# Side-chain changes in a minibinder against SMU1

The target is the WD40 repeat-containing protein SMU1 from Fungi incertae sedis.

Target sequence: MWDLKTGELLRTFAGHTRGLACVQFDGKTIVSGSSDQLIKVWEADSGQCIQTLRGHKDLVRTLHFTGGRRAVSGSYDQTIKVWDIVSGECTLDLKDVHTSWVFDVQFDTSRIVSTSQDQKIVIWDFSKELHVSDID

Starting minibinder: MKKKKKYEVIFAALYGGKPVKDPKILRRRLKRILKRLGFELTEKQIDKAIKSNLKQVEKGKLYPKYEGDFEKVLNQ

The two are predicted to dock like this:
Amino acid sequence: MWDLKTGELLRTFAGHTRGLACVQFDGKTIVSGSSDQLIKVWEADSGQCIQTLRGHKDLVRTLHFTGGRRAVSGSYDQTIKVWDIVSGECTLDLKDVHTSWVFDVQFDTSRIVSTSQDQKIVIWDFSKELHVSDID
Amino acid sequence: MKKKKKYEVIFAALYGGKPVKDPKILRRRLKRILKRLGFELTEKQIDKAIKSNLKQVEKGKLYPKYEGDFEKVLNQ
């Protein structure tokens, strides 16, 4: 039932010009992506759109958002982008690895994982946990 | 001989903005990540992903050009 309520709320808050392709909700903030290439950030209590994240060149197919300042998006433009949803800035642009539509993306504090129609799974690991011998 | 499910795993590991080159560390990190994400890969697929990592480091193609602090990209 929670998925139905989330979907219903997003339709009420819809500022996208086309259908939603993905939505994430942490209990307070809604992050949505759609075929209009935009990602929107909403305050659920007020229904206010508080950010519009621009930069993708095609449908935003997937989002991952777990309630912090970061959201990660995957698009049919073959890229993955990391966003600061407070400032609206794209802080990292992962391109030139996937050669087709990005279908799914997930992240945590140290890594991003993406999948694509190009039949690749890409794992980007930025972990700080290394021994001194890991450094060239 | 079993074909994988028609996908290739690409693994890109950094520390302080520099590629990780030690195969034992790469394997440990990849296995930990795969377990957390619920992916099952054969040891052969894992070996290939580590080998591909070393190739991509040599080519410089896998790692995005990013002038910010990588350690803060996902945590801030």

All structures and outcomes here are computed rather than measured, and each change in binding reflects how a structure prediction model judges that variant's interface.

## Trial 1: V9I

V9, in the binder's first strand, only grazes target I121 and I123. Isoleucine here is predicted to be neutral, and the starting design remains the incumbent, the best design so far. I9 rests against target I121, but its extra methyl group apparently adds little.

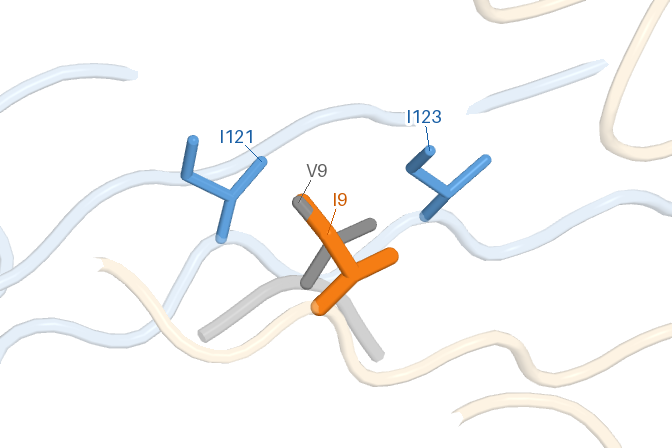
V9I near target I121 and I123, with the old side chain gray, the new one orange and target residues blue. In every panel, a dashed line is a polar contact in that particular model; the discussion ignores those that don't recur across predictions.

## Trial 2: N53H + V73F

Binder N53, in helix 2, has no lasting contact with the target. V73, in helix 3, lies against target V82 and L92 and hydrogen-bonds through its backbone to target R70.

The pair is predicted to strengthen binding and becomes the incumbent. H53 stays off the interface, while F73 keeps the hydrogen bond and lies against target R70 and V82. A larger ring may fill this partly hydrophobic site better, although neither change is tested alone.

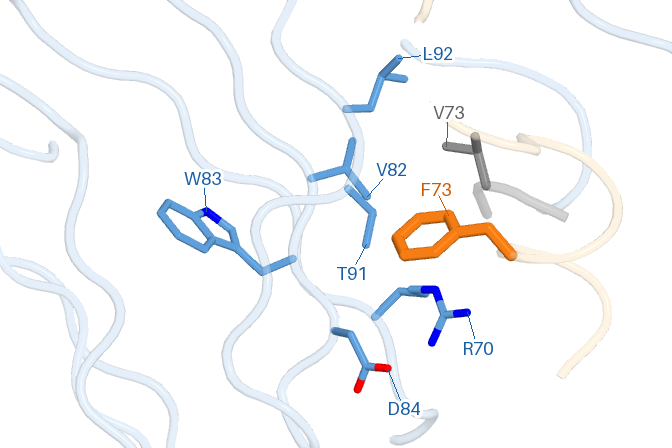
V73F with target R70, V82, W83, D84, T91 and L92.

## Trial 3: L37N

L37, in the binder's first helix, leans on target V113. The asparagine variant is predicted to bind more weakly and is dropped. N37 still meets target V113, but in this setting a polar amide is probably a poorer partner for valine than leucine is.

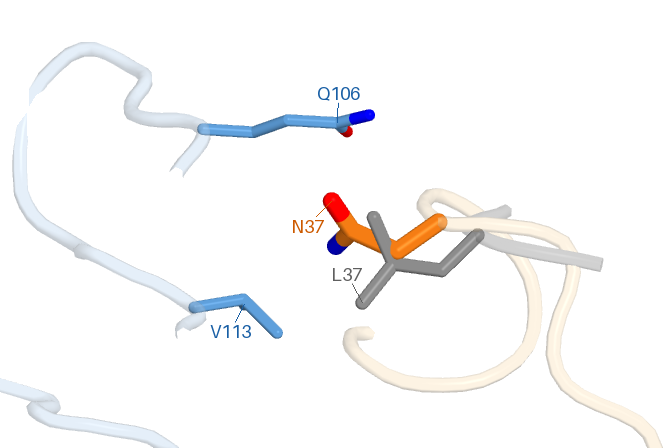
L37N beside target Q106 and V113.

## Trial 4: A13Q

Binder A13, in strand 1, brushes target D125. With glutamine the modelled interaction gets weaker, so alanine stays. Q13 makes no better contact, and binder Y15 and I33 lose touch with target L130 and D125, respectively. The longer side chain may unsettle its surroundings.

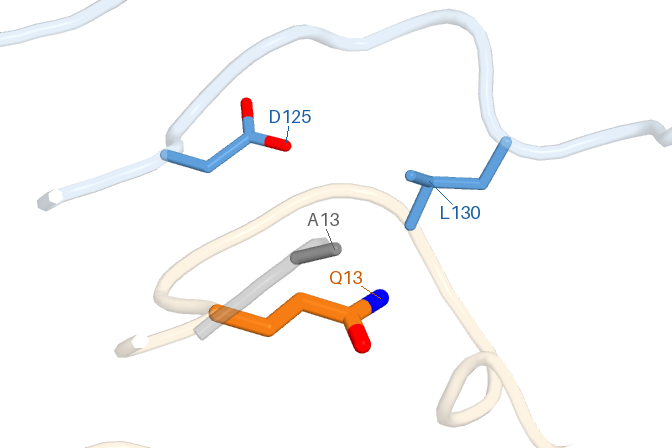
A13Q with target D125 and L130.

## Trial 5: L41I

L41 sits in a binder loop and makes no consistent target contact. Isoleucine is predicted to be advantageous and joins the incumbent. I41 only skims target I121, too little to explain the gain; an effect on the loop's shape is possible.

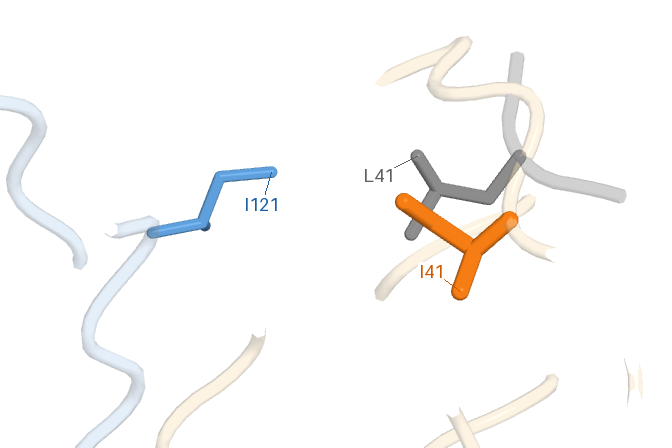
L41I next to target I121.

## Trial 6: F11I

Binder F11, in strand 1, covers target I123 and D125. The change is predicted to be strongly deleterious and is discarded. I11 hardly reaches target I123, and binder R28 and R29 in helix 1 lose some of their contacts. In this background, the ring may both cover the target strand and support the helix.

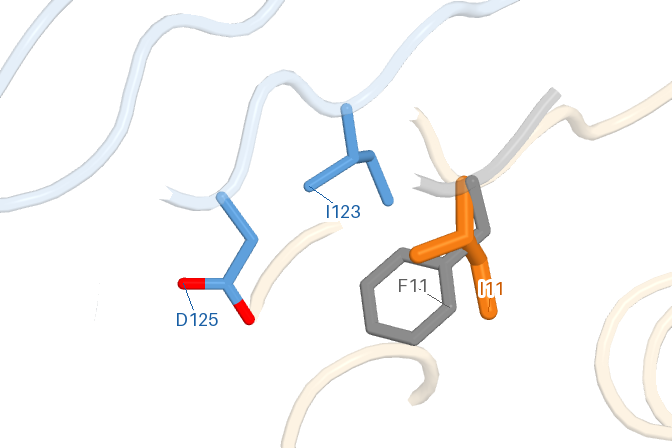
F11I with target I123 and D125.

## Trial 7: L37N

Binder L37, still against target V113, is changed to asparagine in an incumbent that now carries I41. Binding is predicted to weaken sharply, and leucine is kept. N37 remains on target V113, while binder A12 loses target W124 and binder R28 its salt bridge to target D134. Reduced hydrophobic contact may again contribute.

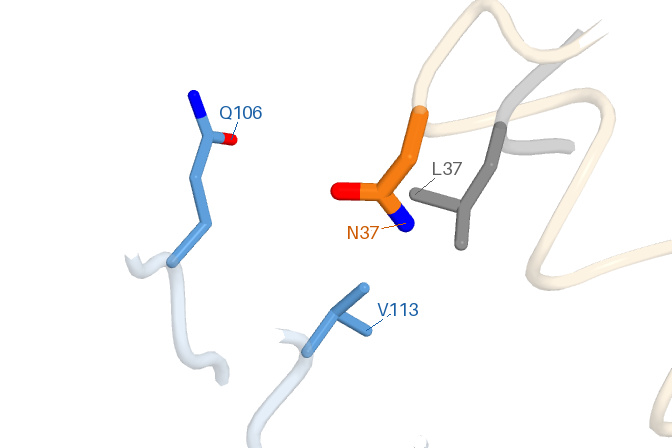
L37N near target Q106 and V113.

## Trial 8: R36W + D69Y

Binder R36, in helix 1, lies near the like charge of target R111. Binder D69, in a loop, forms a salt bridge with target K128.

Together the changes are predicted to be damaging, and neither is kept. W36 glances off target Q106 and V113, and Y69 lies against target L92. Losing the salt bridge may cost more than relieving the repulsion gains.

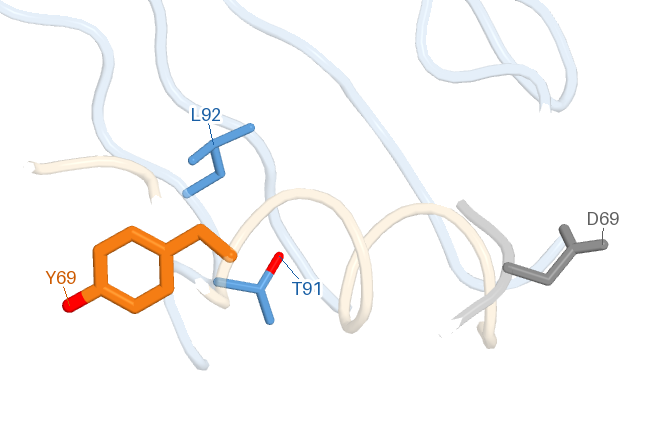
D69Y with target T91 and L92, the old binder laid onto the new pose.

## Trial 9: E8I + K24G + Y63E + E71A

E8, in the binder's first strand, forms backbone hydrogen bonds with target Q119 and I121 and lies against target K120. Binder K24, in helix 1, has no regular partner; loop residue Y63 grazes target W124; and E71, in helix 3, touches target T109.

The variant is predicted to bind far more weakly and is rejected. The model cannot place it reliably, so there are no new contacts to interpret and no single change to blame.

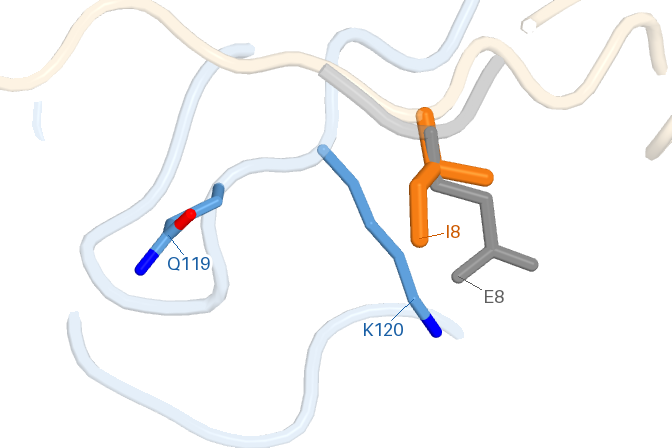
E8I with target Q119 and K120.

## Trial 10: E8D + Y15S + R28K + R29L

Binder E8 pairs with the target strand, and loop residue Y15 rests on target K128 and L130. In helix 1, R28 forms a salt bridge with target D134, while R29 forms one with target D125 and hydrogen-bonds to the backbone of target S127 and E129.

The modelled interaction gets weaker, and the incumbent stands. D8 keeps the strand pairing and K28 finds target D136, but S15 and L29 make only faint contacts. Leucine cannot reproduce arginine's polar network, a plausible part of the loss.

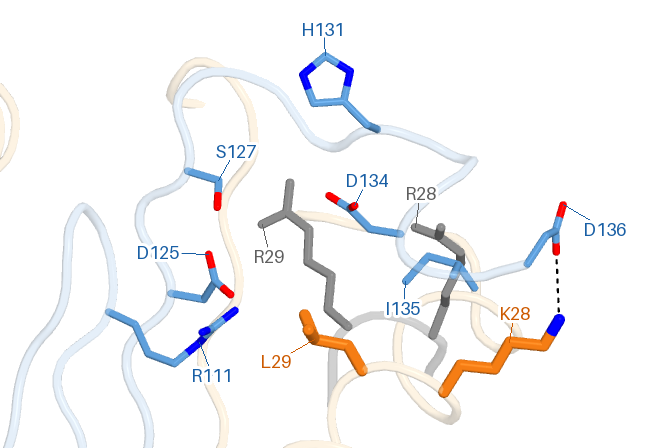
R29L and R28K with target R111, D125, S127, H131, D134, I135 and D136.

## Trial 11: E8P + F73V

Binder E8 bonds to the backbone of target Q119 and I121. Binder F73 now lies on target T91 and L92, with its backbone bonded to target R70.

The pair is predicted to be severely damaging, yields no dependable pose and is discarded. Proline lacks the amide hydrogen used in strand pairing, and valine removes the ring gained in trial 2; either could contribute.

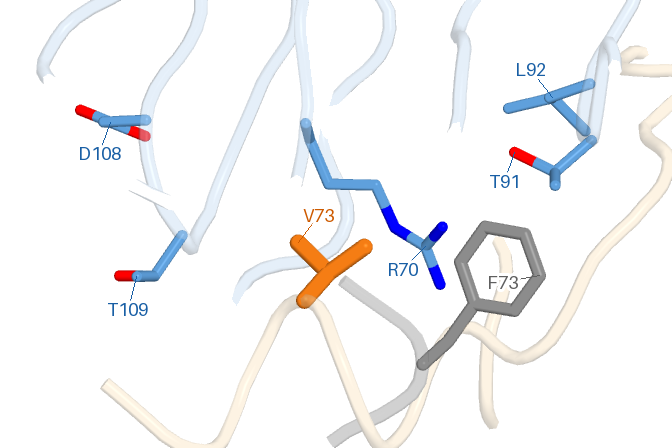
F73V, laid onto the earlier design's pose, with target R70, T91, L92, D108 and T109.

## Trial 12: E8Y + D22F

Besides its strand pairing, binder E8 touches target K120; D22, in a binder loop, has no persistent contact. Two aromatic replacements are predicted to weaken binding greatly and are not retained. Y8 keeps the backbone bonds but loses target K120, and F22 finds no partner. The binder thus seems to trade two soluble side chains for hydrophobic surface that buries nothing on the target.

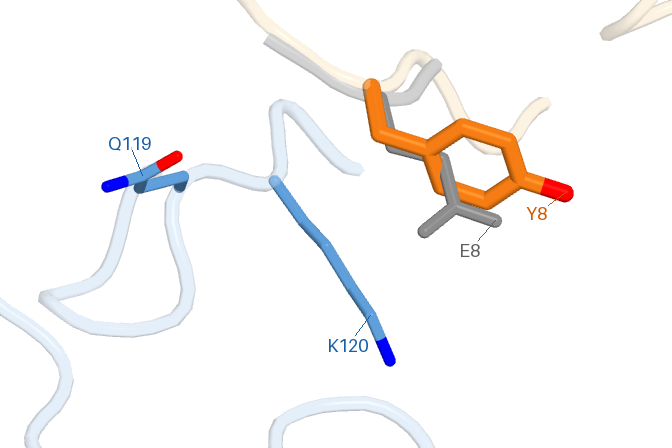
E8Y beside target Q119 and K120.

## Trial 13: E8M + I25V

Binder E8 lies along target Q119 to I121, and I25, in helix 1, contacts target L130 and D134. The result is predicted to be highly deleterious, leaving the incumbent unchanged.

M8 preserves both the backbone bonds and the contact with target K120, so these alone are not enough. V25 loses target L130, and binder R28 loses its salt bridge. A loosened helix 1 or the missing charge at position 8 may be responsible.

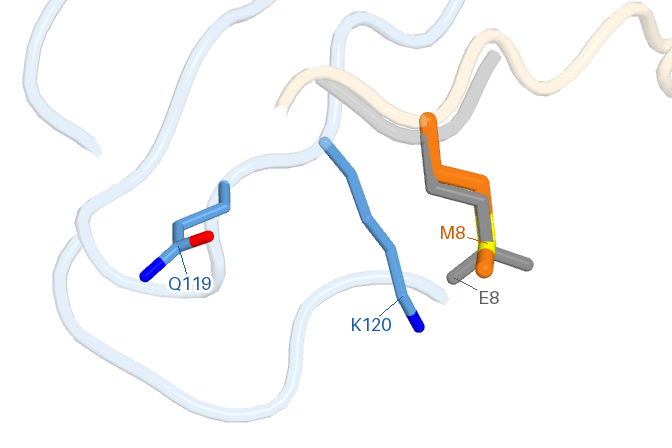
E8M with target Q119 and K120.

## Trial 14: E8S + K24G + I25S + E71I

Binder E8 pairs with the target strand, K24 is free of the target, I25 meets target L130 and D134, and E71 touches target T109. This variant is predicted to bind more weakly and is set aside.

S8 keeps the pairing, G24 makes no contact, S25 hydrogen-bonds to target E129, and I71 reaches target T109 and S110. Binder R28 loses target D134. Glycine and serine favor helices less than the residues they replace, which may weaken helix 1.

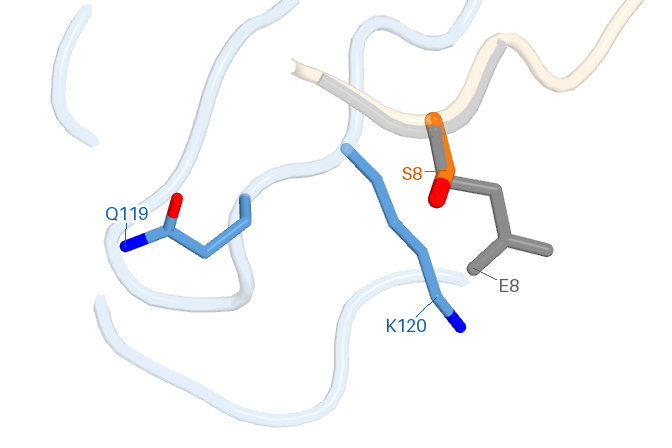
E8S near target Q119 and K120.

## Trial 15: V9T + A13R + R28K + L37P

In binder strand 1, V9 lightly touches target I121 and I123, and A13 target D125. In helix 1, R28 pairs with target D134 and L37 leans on target V113.

The modelled interaction becomes much weaker, with no trustworthy pose, and the changes are dropped. Proline could disrupt helix 1, but its effect cannot be separated from the others.

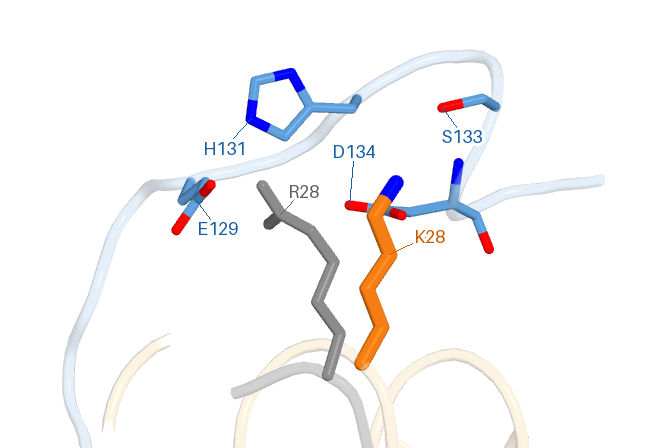
R28K, laid onto the earlier design's pose, with target E129, H131, S133 and D134.

## Trial 16: F11I + Y15D + L37N + S52E

Binder F11 covers target I123 and D125, Y15 rests on target K128 and L130, and L37 meets target V113. S52, in helix 2, lies off the interface. The combination is predicted to be beneficial and becomes the incumbent.

I11 sits against target I123, N37 stays on target V113, and E52 has no partner. D15 hydrogen-bonds to target H131 and the backbone of target E129, which may anchor this target loop. No change can be credited individually, but F11I and L37N were each predicted to be damaging alone, so their effects appear to depend on context.

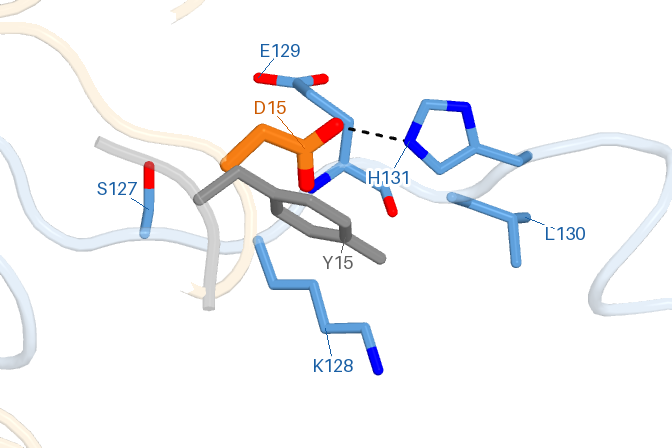
Y15D with target S127, K128, E129, L130 and H131.

## Trial 17: P64L + E67A

In the loop before binder helix 3, P64 nestles against target V97, V122 and W124. Binder E67 forms a salt bridge with target K95 and a backbone hydrogen bond with target D93, despite their like charges.

The pair is predicted to weaken binding and is rejected. L64 contacts target W124 and F126, while A67 only skims target T91 and L92. The loop seems to slip without proline's rigidity and glutamate's charge.

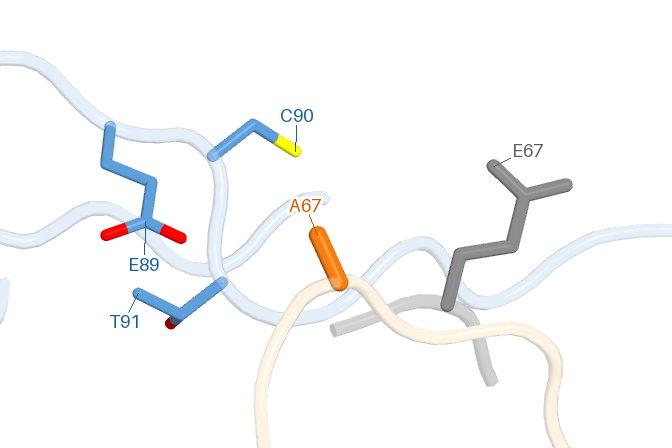
E67A with target E89, C90 and T91, the old binder laid onto the new pose.

## Trial 18: A12I + E67R + D69V + K72V

Binder A12 pairs through its backbone with target I123 and D125. Binder E67 and D69 do likewise with target D93 and T91, respectively, while E67 and K72 form salt bridges with target K95 and E89.

These changes are predicted to be very damaging, and none is kept. I12 retains its pairing and adds target W124, but R67 and V69 disengage and V72 merely brushes target R70. Loss of both the backbone bonds and the charge pairs along this stretch is a likely cause.

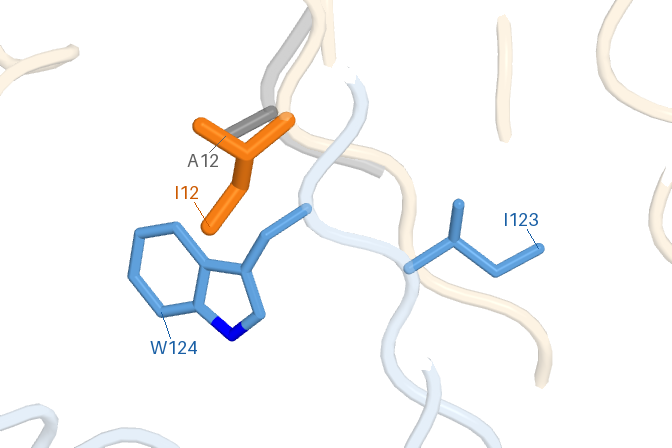
A12I with target I123 and W124.

## Trial 19: K6E + I41V + Y63H + F73W

Among the binder's loop residues, K6 grazes target Q119, I41 grazes target I121, and Y63 lies on target V97. Binder F73 now occupies a pocket lined by target V82, L92, F107, I112, F126 and their neighbors, with its backbone bonded to target R70.

The variant is predicted to bind more weakly, so the incumbent holds. E6 and V41 remain marginal, and H63 leaves target V97 for a faint contact with target D96. W73 stays in the pocket but loses the hydrogen bond and target V82. Tryptophan may be too bulky, although the other changes could share the blame.

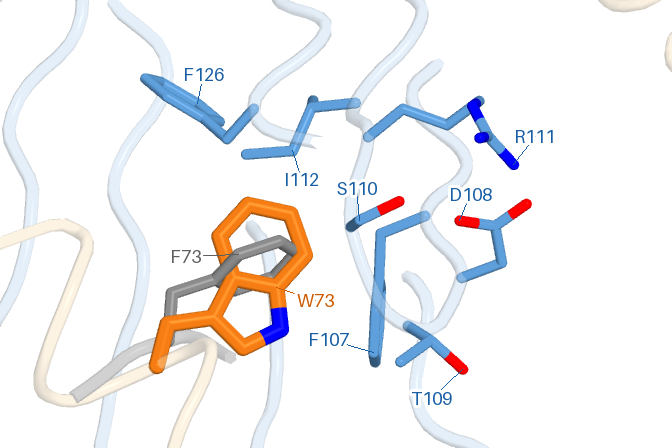
F73W with target F107, D108, T109, S110, R111, I112 and F126.

## The final design

The best design is that of trial 16, carrying F11I + Y15D + L37N + L41I + S52E + N53H + V73F. It is predicted to bind far more tightly than the starting design, with a confidently modelled interface.

Final sequence: MKKKKKYEVIIAALDGGKPVKDPKILRRRLKRILKRNGFEITEKQIDKAIKEHLKQVEKGKLYPKYEGDFEKFLNQ

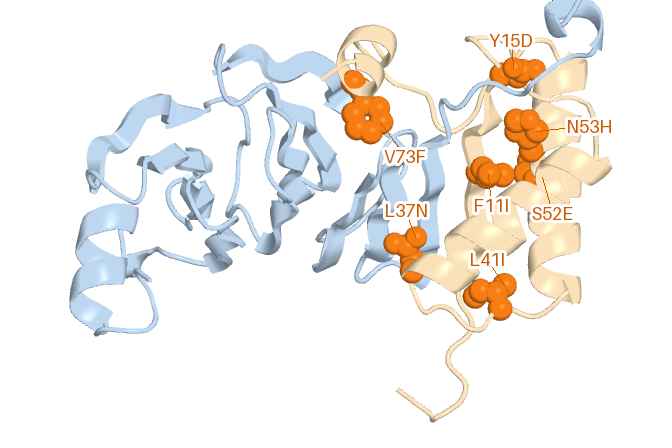
The final complex, with the target pale blue, the binder pale orange and side chains that differ from the start as orange spheres.

## What this target wants

The predictions favor a binder strand that pairs with the target from Q119 to D125, through the backbone of binder positions 8, 10, 12 and 14. They favor hydrophobic side chains at 10, 11 and 14, and alanine over glutamine at 13. Every variant replacing binder E8 is predicted to bind more weakly, though none changes it alone.

Polar contacts hold the adjoining target segment. The favored design has arginines at 28 and 29 for target E129 and D125, and aspartate at 15 for target E129 and H131. Further along the binder, it keeps P64 against target V97, V122 and W124, E67 opposite target K95, K72 opposite target E89, and phenylalanine at 73 in the hydrophobic pocket. Isoleucine is preferred to leucine at binder position 41, for reasons the contacts leave unclear.

The predictions argue against proline in the pairing strand or helix 1, against exchanging salt bridges for hydrophobic side chains, and against aromatic residues with nothing to cover. They support I11 and N37 only within the combination that includes D15 and E52; as separate changes, both are disfavored.